Fitting a minibinder to TATA-box-binding protein

TATA-box-binding protein presents a mixed chemical problem: its strands carry aliphatic and aromatic side chains beside threonines and amides, with charged groups nearby. A binder must cover the greasy surface without leaving buried polar groups unpaired. All structures here, and the effects of all substitutions, come from computation rather than measurement.

Target: MLQRFAAVIMRIREPKTTALIFGSGKMVCTGAKSEHQSKLAARKYARIIQKLGFDAKFQDFKIQNIVGSCDVKFPIRLEGLAYSHGAFCSYEPELFPGLIYRMKQPKIVLLIFVSGKIVLTGAKVRDETYTAFENIYPVLTEFRKTQQPTKE

Starting binder: MEFRAAGGNLPPSDPTREQWRKAARIVQRFFDDDDDDEDDLQEVFEDALLRLLEEYEDDDDDDDDDEESLIRLAFAVFSIAFALRFIRRSR

Backbone model:
Amino acid sequence: MLQRFAAVIMRIREPKTTALIFGSGKMVCTGAKSEHQSKLAARKYARIIQKLGFDAKFQDFKIQNIVGSCDVKFPIRLEGLAYSHGAFCSYEPELFPGLIYRMKQPKIVLLIFVSGKIVLTGAKVRDETYTAFENIYPVLTEFRKTQQPTKE
Amino acid sequence: MEFRAAGGNLPPSDPTREQWRKAARIVQRFFDDDDDDEDDLQEVFEDALLRLLEEYEDDDDDDDDDEESLIRLAFAVFSIAFALRFIRRSR
Repeated sequence: MLQRFAAVIMRIREPKTTALIFGSGKMVCTGAKSEHQSKLAARKYARIIQKLGFDAKFQDFKIQNIVGSCDVKFPIRLEGLAYSHGAFCSYEPELFPGLIYRMKQPKIVLLIFVSGKIVLTGAKVRDETYTAFENIYPVLTEFRKTQQPTKE
Repeated sequence: MEFRAAGGNLPPSDPTREQWRKAARIVQRFFDDDDDDEDDLQEVFEDALLRLLEEYEDDDDDDDDDEESLIRLAFAVFSIAFALRFIRRSR
């Protein structure tokens, strides 16, 4: 028996994005380099689907996730951080090399790496990303590795 | 800071601890190669997303919030892929 797909994956080159489109006609567009480009790409996907004869609409579009990155340029003691802030942290280096920090205010997830590279995700506006970074920076500094660093 | 934005017309939701673990497992299967990550993010994301859809087809006995769960996993998968690409770019 042939089954309908729950969703299909589409891509366009400009803006370079990937969309997940559901049988309901709803969509999410990912990978855009800005909020404006995300909205532009979503319009393009809607038109492509309309040209294929489906009832797709560009309505109620909202930015739902902003992912940002930053490098604090010092190494971090992830074991110490996880121990000290255990209520917020998941750190299972056998499974994933980053520490997953679930900040509650703002509600942002941070992926923190030994190298000092940080990914912040879950924001709906950029101010949440900036605020989350401001909140985490003192914590990162407190757990800075002070041993002789590996040259990079 | 570098940014990527995602948007749509489905309600957003935070991935659970288990969804983050699943996303990390899936994405890392596609990050076995060395350098050259100019187009890798989109390809890794799409490969991982296809794997999610295959599992979704197999485990779709729960039908209430299926679309929202897939979106949560997609956001987690993208964030993991973005992070792994970011930590590999060390030049």

The 91-residue binder pairs its N-terminal strand with target backbone and lays three helices against the site. Each mutant is built on the running best and compared with it; substitutions always refer to the binder.

1. What does A24R do in helix 1? It is predicted to diminish binding sharply. The small alanine rests against target F96. Arginine keeps that contact, reaches target I100 and forms a salt bridge with target E92, while binder L70 loses target L20. The likely inference is that fitting a long, charged side chain here costs more than the salt bridge repays.

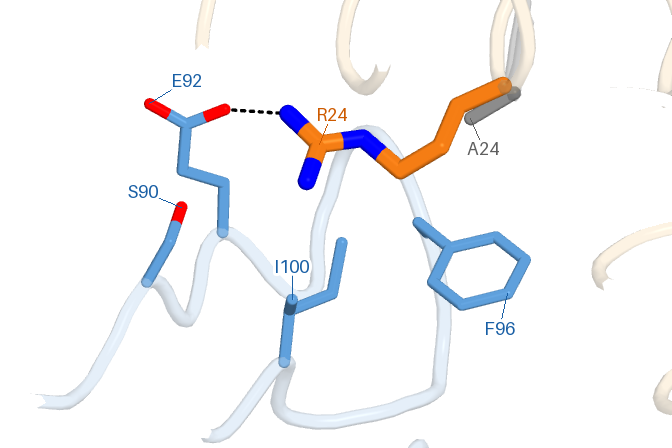
A24R near target E92, F96 and I100, with the old side chain gray, the new one orange and target residues blue. Each close-up shows one of several predicted models, with close polar atoms joined by dashes; the discussion ignores those that don't recur across predictions.

2. How does Q28R, further along helix 1, fare? It is about level by the score and is not kept. Glutamine hydrogen-bonds to the backbone of target L95, and arginine bonds to that of neighboring E94 instead, apparently an even exchange.

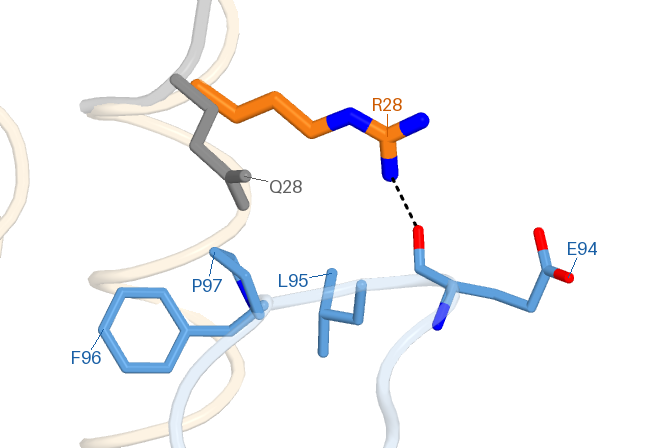
Q28R beside target E94, L95, F96 and P97.

3. What follows from L53I/L70A, in helices 2 and 3? The mutant underperforms in silico. Position 53 keeps target I9 but trades target A7 and L20 for F5, and the shortened position 70 keeps target F22 but also loses L20. Uncovering that leucine may be the cost, though neither substitution is tested alone.

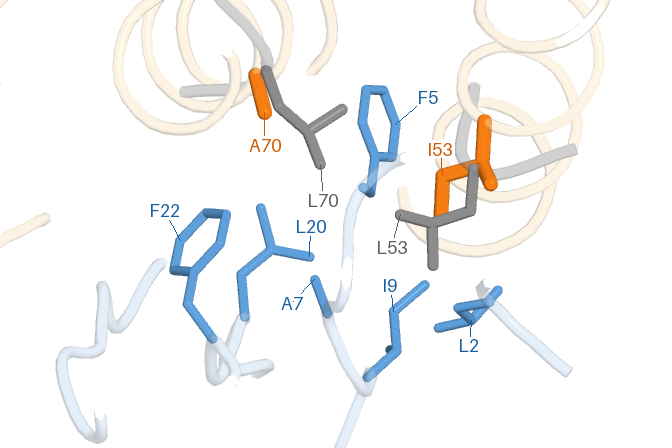
L53I/L70A among target F5, A7, I9, L20 and F22.

4. What is the effect of F75E in helix 3? It is predicted to boost binding and becomes the running best. Phenylalanine lies against target V28, Q64 and N65, a largely polar patch. Glutamate retains the N65 contact, and in later models it hydrogen-bonds to target T30 and N65. Binder F78 also gains target T30, although binder D39 and L70 lose contacts. A hydrogen-bond acceptor plausibly suits this patch better than a ring does.

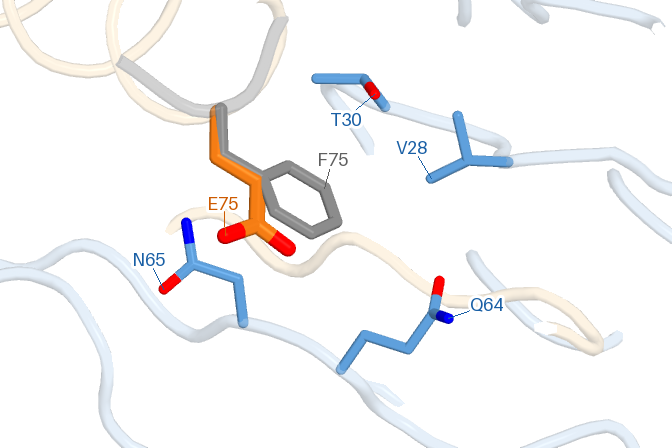
F75E facing target V28, T30, Q64 and N65.

5. With E75 carried forward, how does E67L/L70H in helix 3 compare? It is far inferior by the score. Leucine 67 still meets target F22 but cannot make glutamate's hydrogen bond to target S24. Histidine 70 only grazes that same phenylalanine, which the original leucine rests against. Either the lost bond or the poorer nonpolar cover could be responsible.

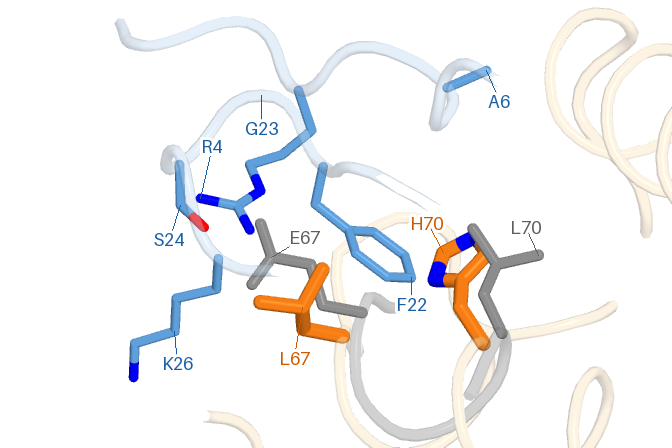
E67L/L70H near target F22, S24 and K26.

6. What happens with E46Q in helix 2? The mutant is less likely to bind, by the model. Glutamate forms a salt bridge with target R11 and a hydrogen bond with target T18. Glutamine offers R11 a neutral hydrogen bond and lets go of T18, while binder Q42 loses its bond to the backbone of target T17. Since the two side chains are similar in size, the charge probably matters.

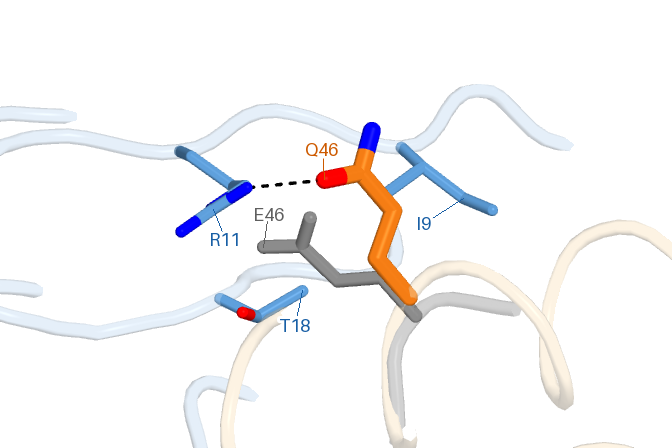
E46Q with target I9, R11 and T18.

7. How does the loop substitution D63I turn out? It is predicted to be tolerated, with no real gain, and is not carried forward. Neither aspartate nor isoleucine holds a lasting contact with the target, which probably explains why so different a side chain matters so little.

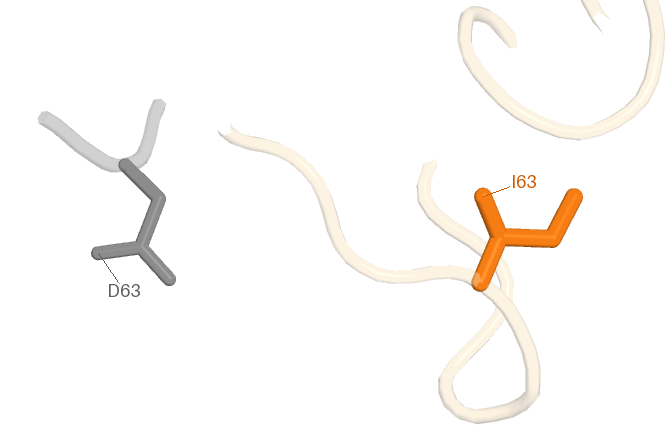
D63I, with the old binder laid onto the new pose and no target residue close enough to draw.

8. What comes of P12L/L53I, in the loop after the strand and in helix 2? The mutant outperforms the running best in silico and replaces it. Proline rests against target Q64 and K124; with leucine, the binder backbone hydrogen-bonds to both, and the residue nestles against target Q64 and N65. Removing proline's ring may let the loop settle more favorably. Position 53, meanwhile, keeps target A7 and exchanges I9 for L20. Neither substitution is isolated, so the credit belongs to the pair.

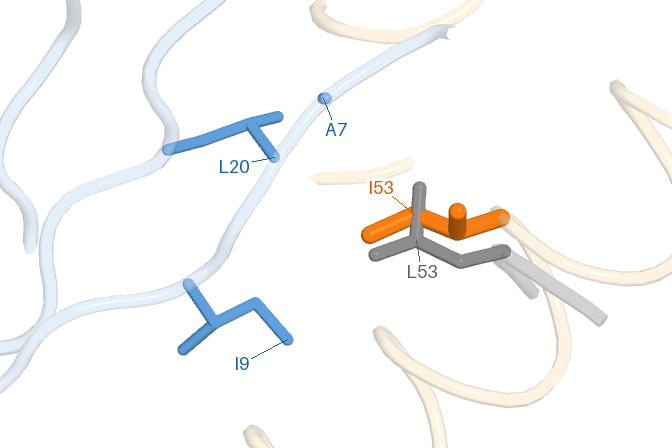
L53I against target A7, I9 and L20.

9. On this new background, what does R17P/A24R do to helix 1? It is predicted to be severely damaging. Proline gives up arginine's hydrogen bonds to target S90 and the backbone of target C89. Arginine 24 again pairs with target E92, but binder W20 loses target I100 and L111. A24R is costly by itself in mutant 1, so proline's share is unknown.

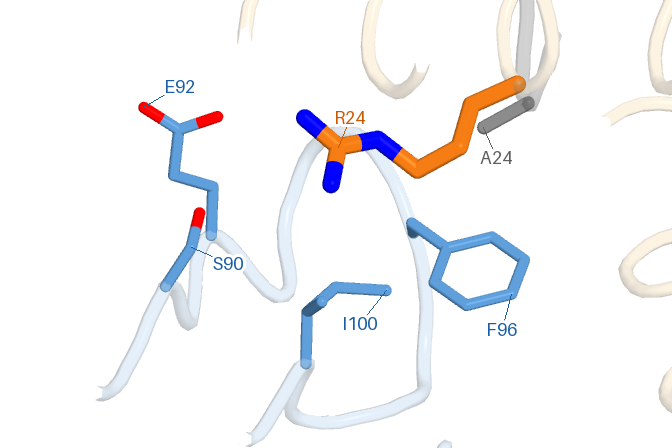
A24R in the double mutant, with target S90, E92, F96 and I100.

10. Where does Q28F/F78E, in helices 1 and 3, stand? It is far less likely to bind, by the model. In the running best, Q28 bonds to the backbone of target L95 and F78 covers target T30, G31 and V67. The mutant cannot be placed reliably on the target, so its contacts offer no explanation. Losing a hydrogen bond and putting charge on a mostly nonpolar patch are both plausible costs.

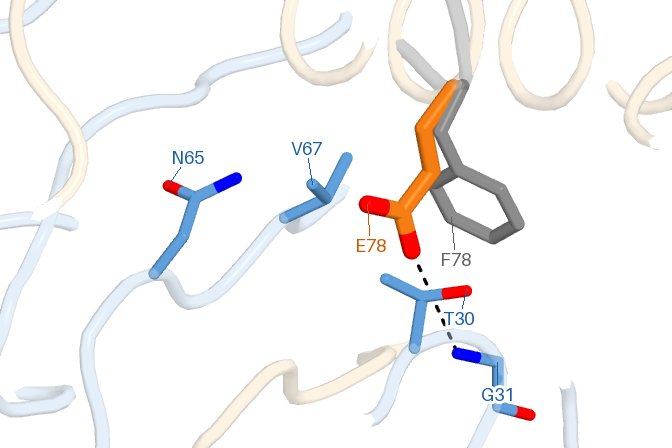
F78E with target T30, G31, N65 and V67.

11. What is the result of F3E/Y56L, in the strand and helix 2? It is inferior by the score. Binder F3 sits among target I66, G68, R126, T129 and Y130, whereas glutamate makes only a salt bridge with R126. Position 56 shifts from target A6 to F5. The lost aromatic packing looks the likelier cause, but the two effects are not separated.

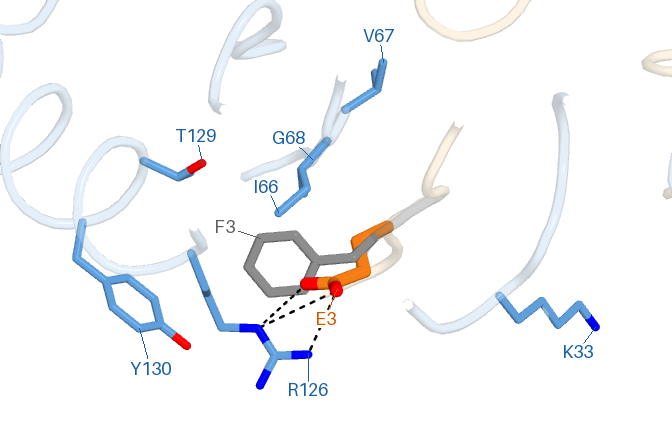
F3E amid target I66, G68, R126, T129 and Y130.

12. How does A24R alone behave in the current running best? It underperforms badly in silico. As before, arginine adds target I100 and a salt bridge with target E92 to alanine's contact with F96. Binder W20 loses target I100 and L111, now without any proline at 17. This suggests crowding, although mutant 1 suffers without that loss, so displacing W20 cannot be the whole explanation.

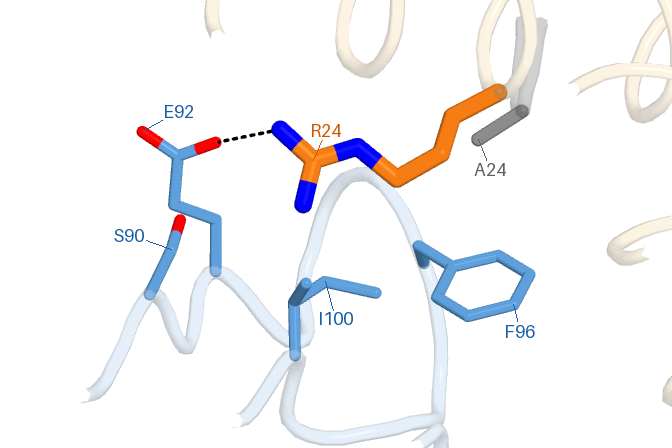
A24R beside target S90, E92, F96 and I100.

13. What about E2M, at the start of the strand? It is predicted to diminish binding. Both residues make the same backbone hydrogen bond with target S69, and binder E57 gains a contact with target F5. The contacts do not explain this result.

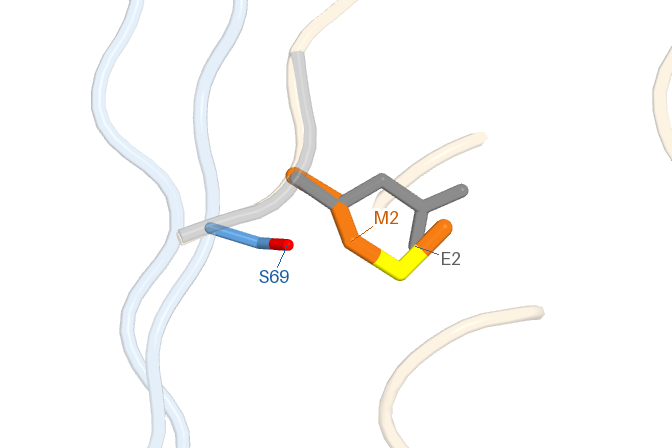
E2M next to target S69.

14. What does D66A, just before helix 3, change? Predicted binding is essentially unchanged, and the running best stays. Neither side chain engages the target consistently. Elsewhere, binder Y56 gains target F22 and binder W20 loses target L111, with no evident net effect.

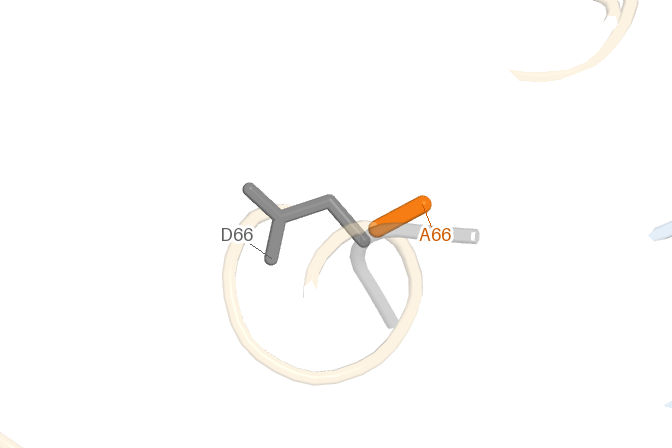
D66A, with no target residue near enough to draw.

15. How does A5G/F45L, in the strand and helix 2, perform? It is predicted to be highly damaging. Glycine keeps the backbone bond to target A32 and adds one to G31, but loses alanine's contact with target E35. Further along, binder G7 and N9 lose backbone hydrogen bonds. Phenylalanine 45 covers target T18 and T30, whereas leucine scarcely reaches T30. A looser strand and thinner packing may both contribute.

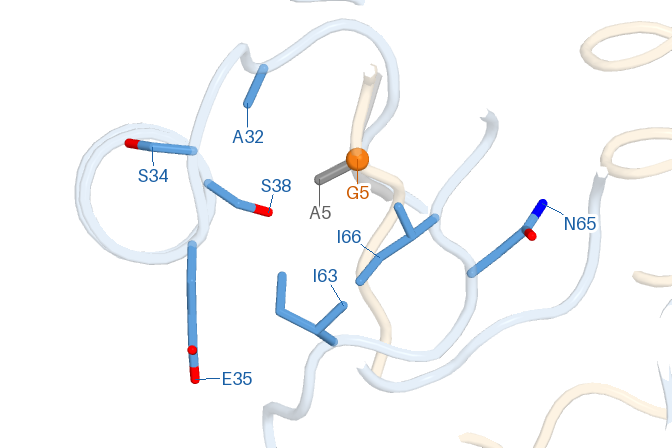
A5G near target A32, E35 and S38.

16. What does E75R/F78A in helix 3 bring? The mutant is much inferior by the score. Arginine touches target N65 but lacks glutamate's hydrogen bonds to T30 and N65, and alanine abandons the ring's contacts with target T30, G31 and V67. Binder L12 also loses its backbone bonds to target Q64 and K124. Both mutants that remove F78 fare very poorly, which hints at its importance, though neither isolates it.

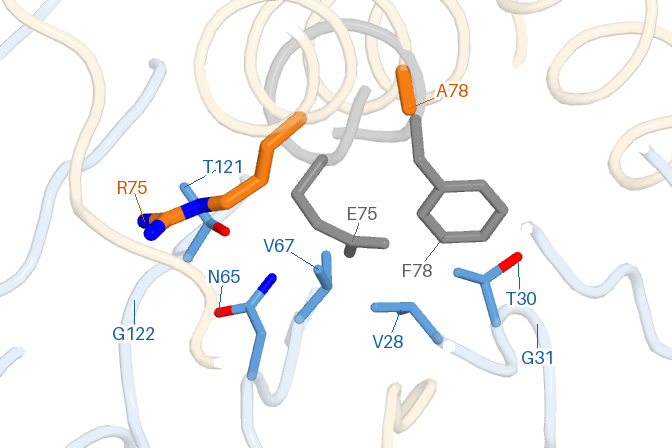
E75R/F78A opposite target T30, G31, N65 and V67.

The overall best is mutant 8, which carries P12L/L53I/F75E. It is far superior to the starting binder by the score, and its interface is predicted with confidence.

Final binder: MEFRAAGGNLPLSDPTREQWRKAARIVQRFFDDDDDDEDDLQEVFEDALLRLIEEYEDDDDDDDDDEESLIRLAEAVFSIAFALRFIRRSR

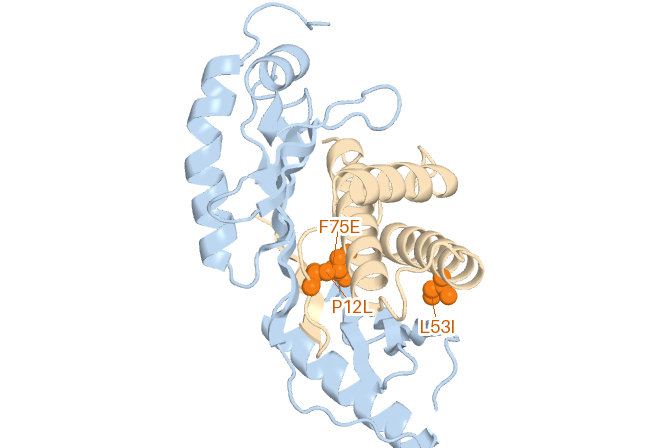
The final complex, with the target pale blue, the binder pale orange and the side chains of P12L/L53I/F75E as orange spheres.

The predictions favor a binder whose strand pairs with target backbone and whose large hydrophobic side chains cover the surrounding surface. Binder F3 lies by target I66 and Y130, W20 by target I100 and L111, F45 by target T18 and T30, L70 by target L20 and F22, and F78 by target G31 and V67. Support for these comes from contacts and paired substitutions, and W20 itself is never varied.

Single substitutions give firmer guidance. The model prefers glutamate to phenylalanine at 75, facing target T30 and N65; glutamate to glutamine at 46, facing target R11 and T18; and small alanine to arginine at 24, against target F96. It also prefers glutamate to methionine at 2, for no visible reason, and favors binder L12 and I53 as a pair. The changes tried at loop positions 63 and 66 make little difference. The predictions argue against shrinking the hydrophobic side chains at 45, 70 and 78, and against adding a salt bridge at the expense of a close nonpolar fit.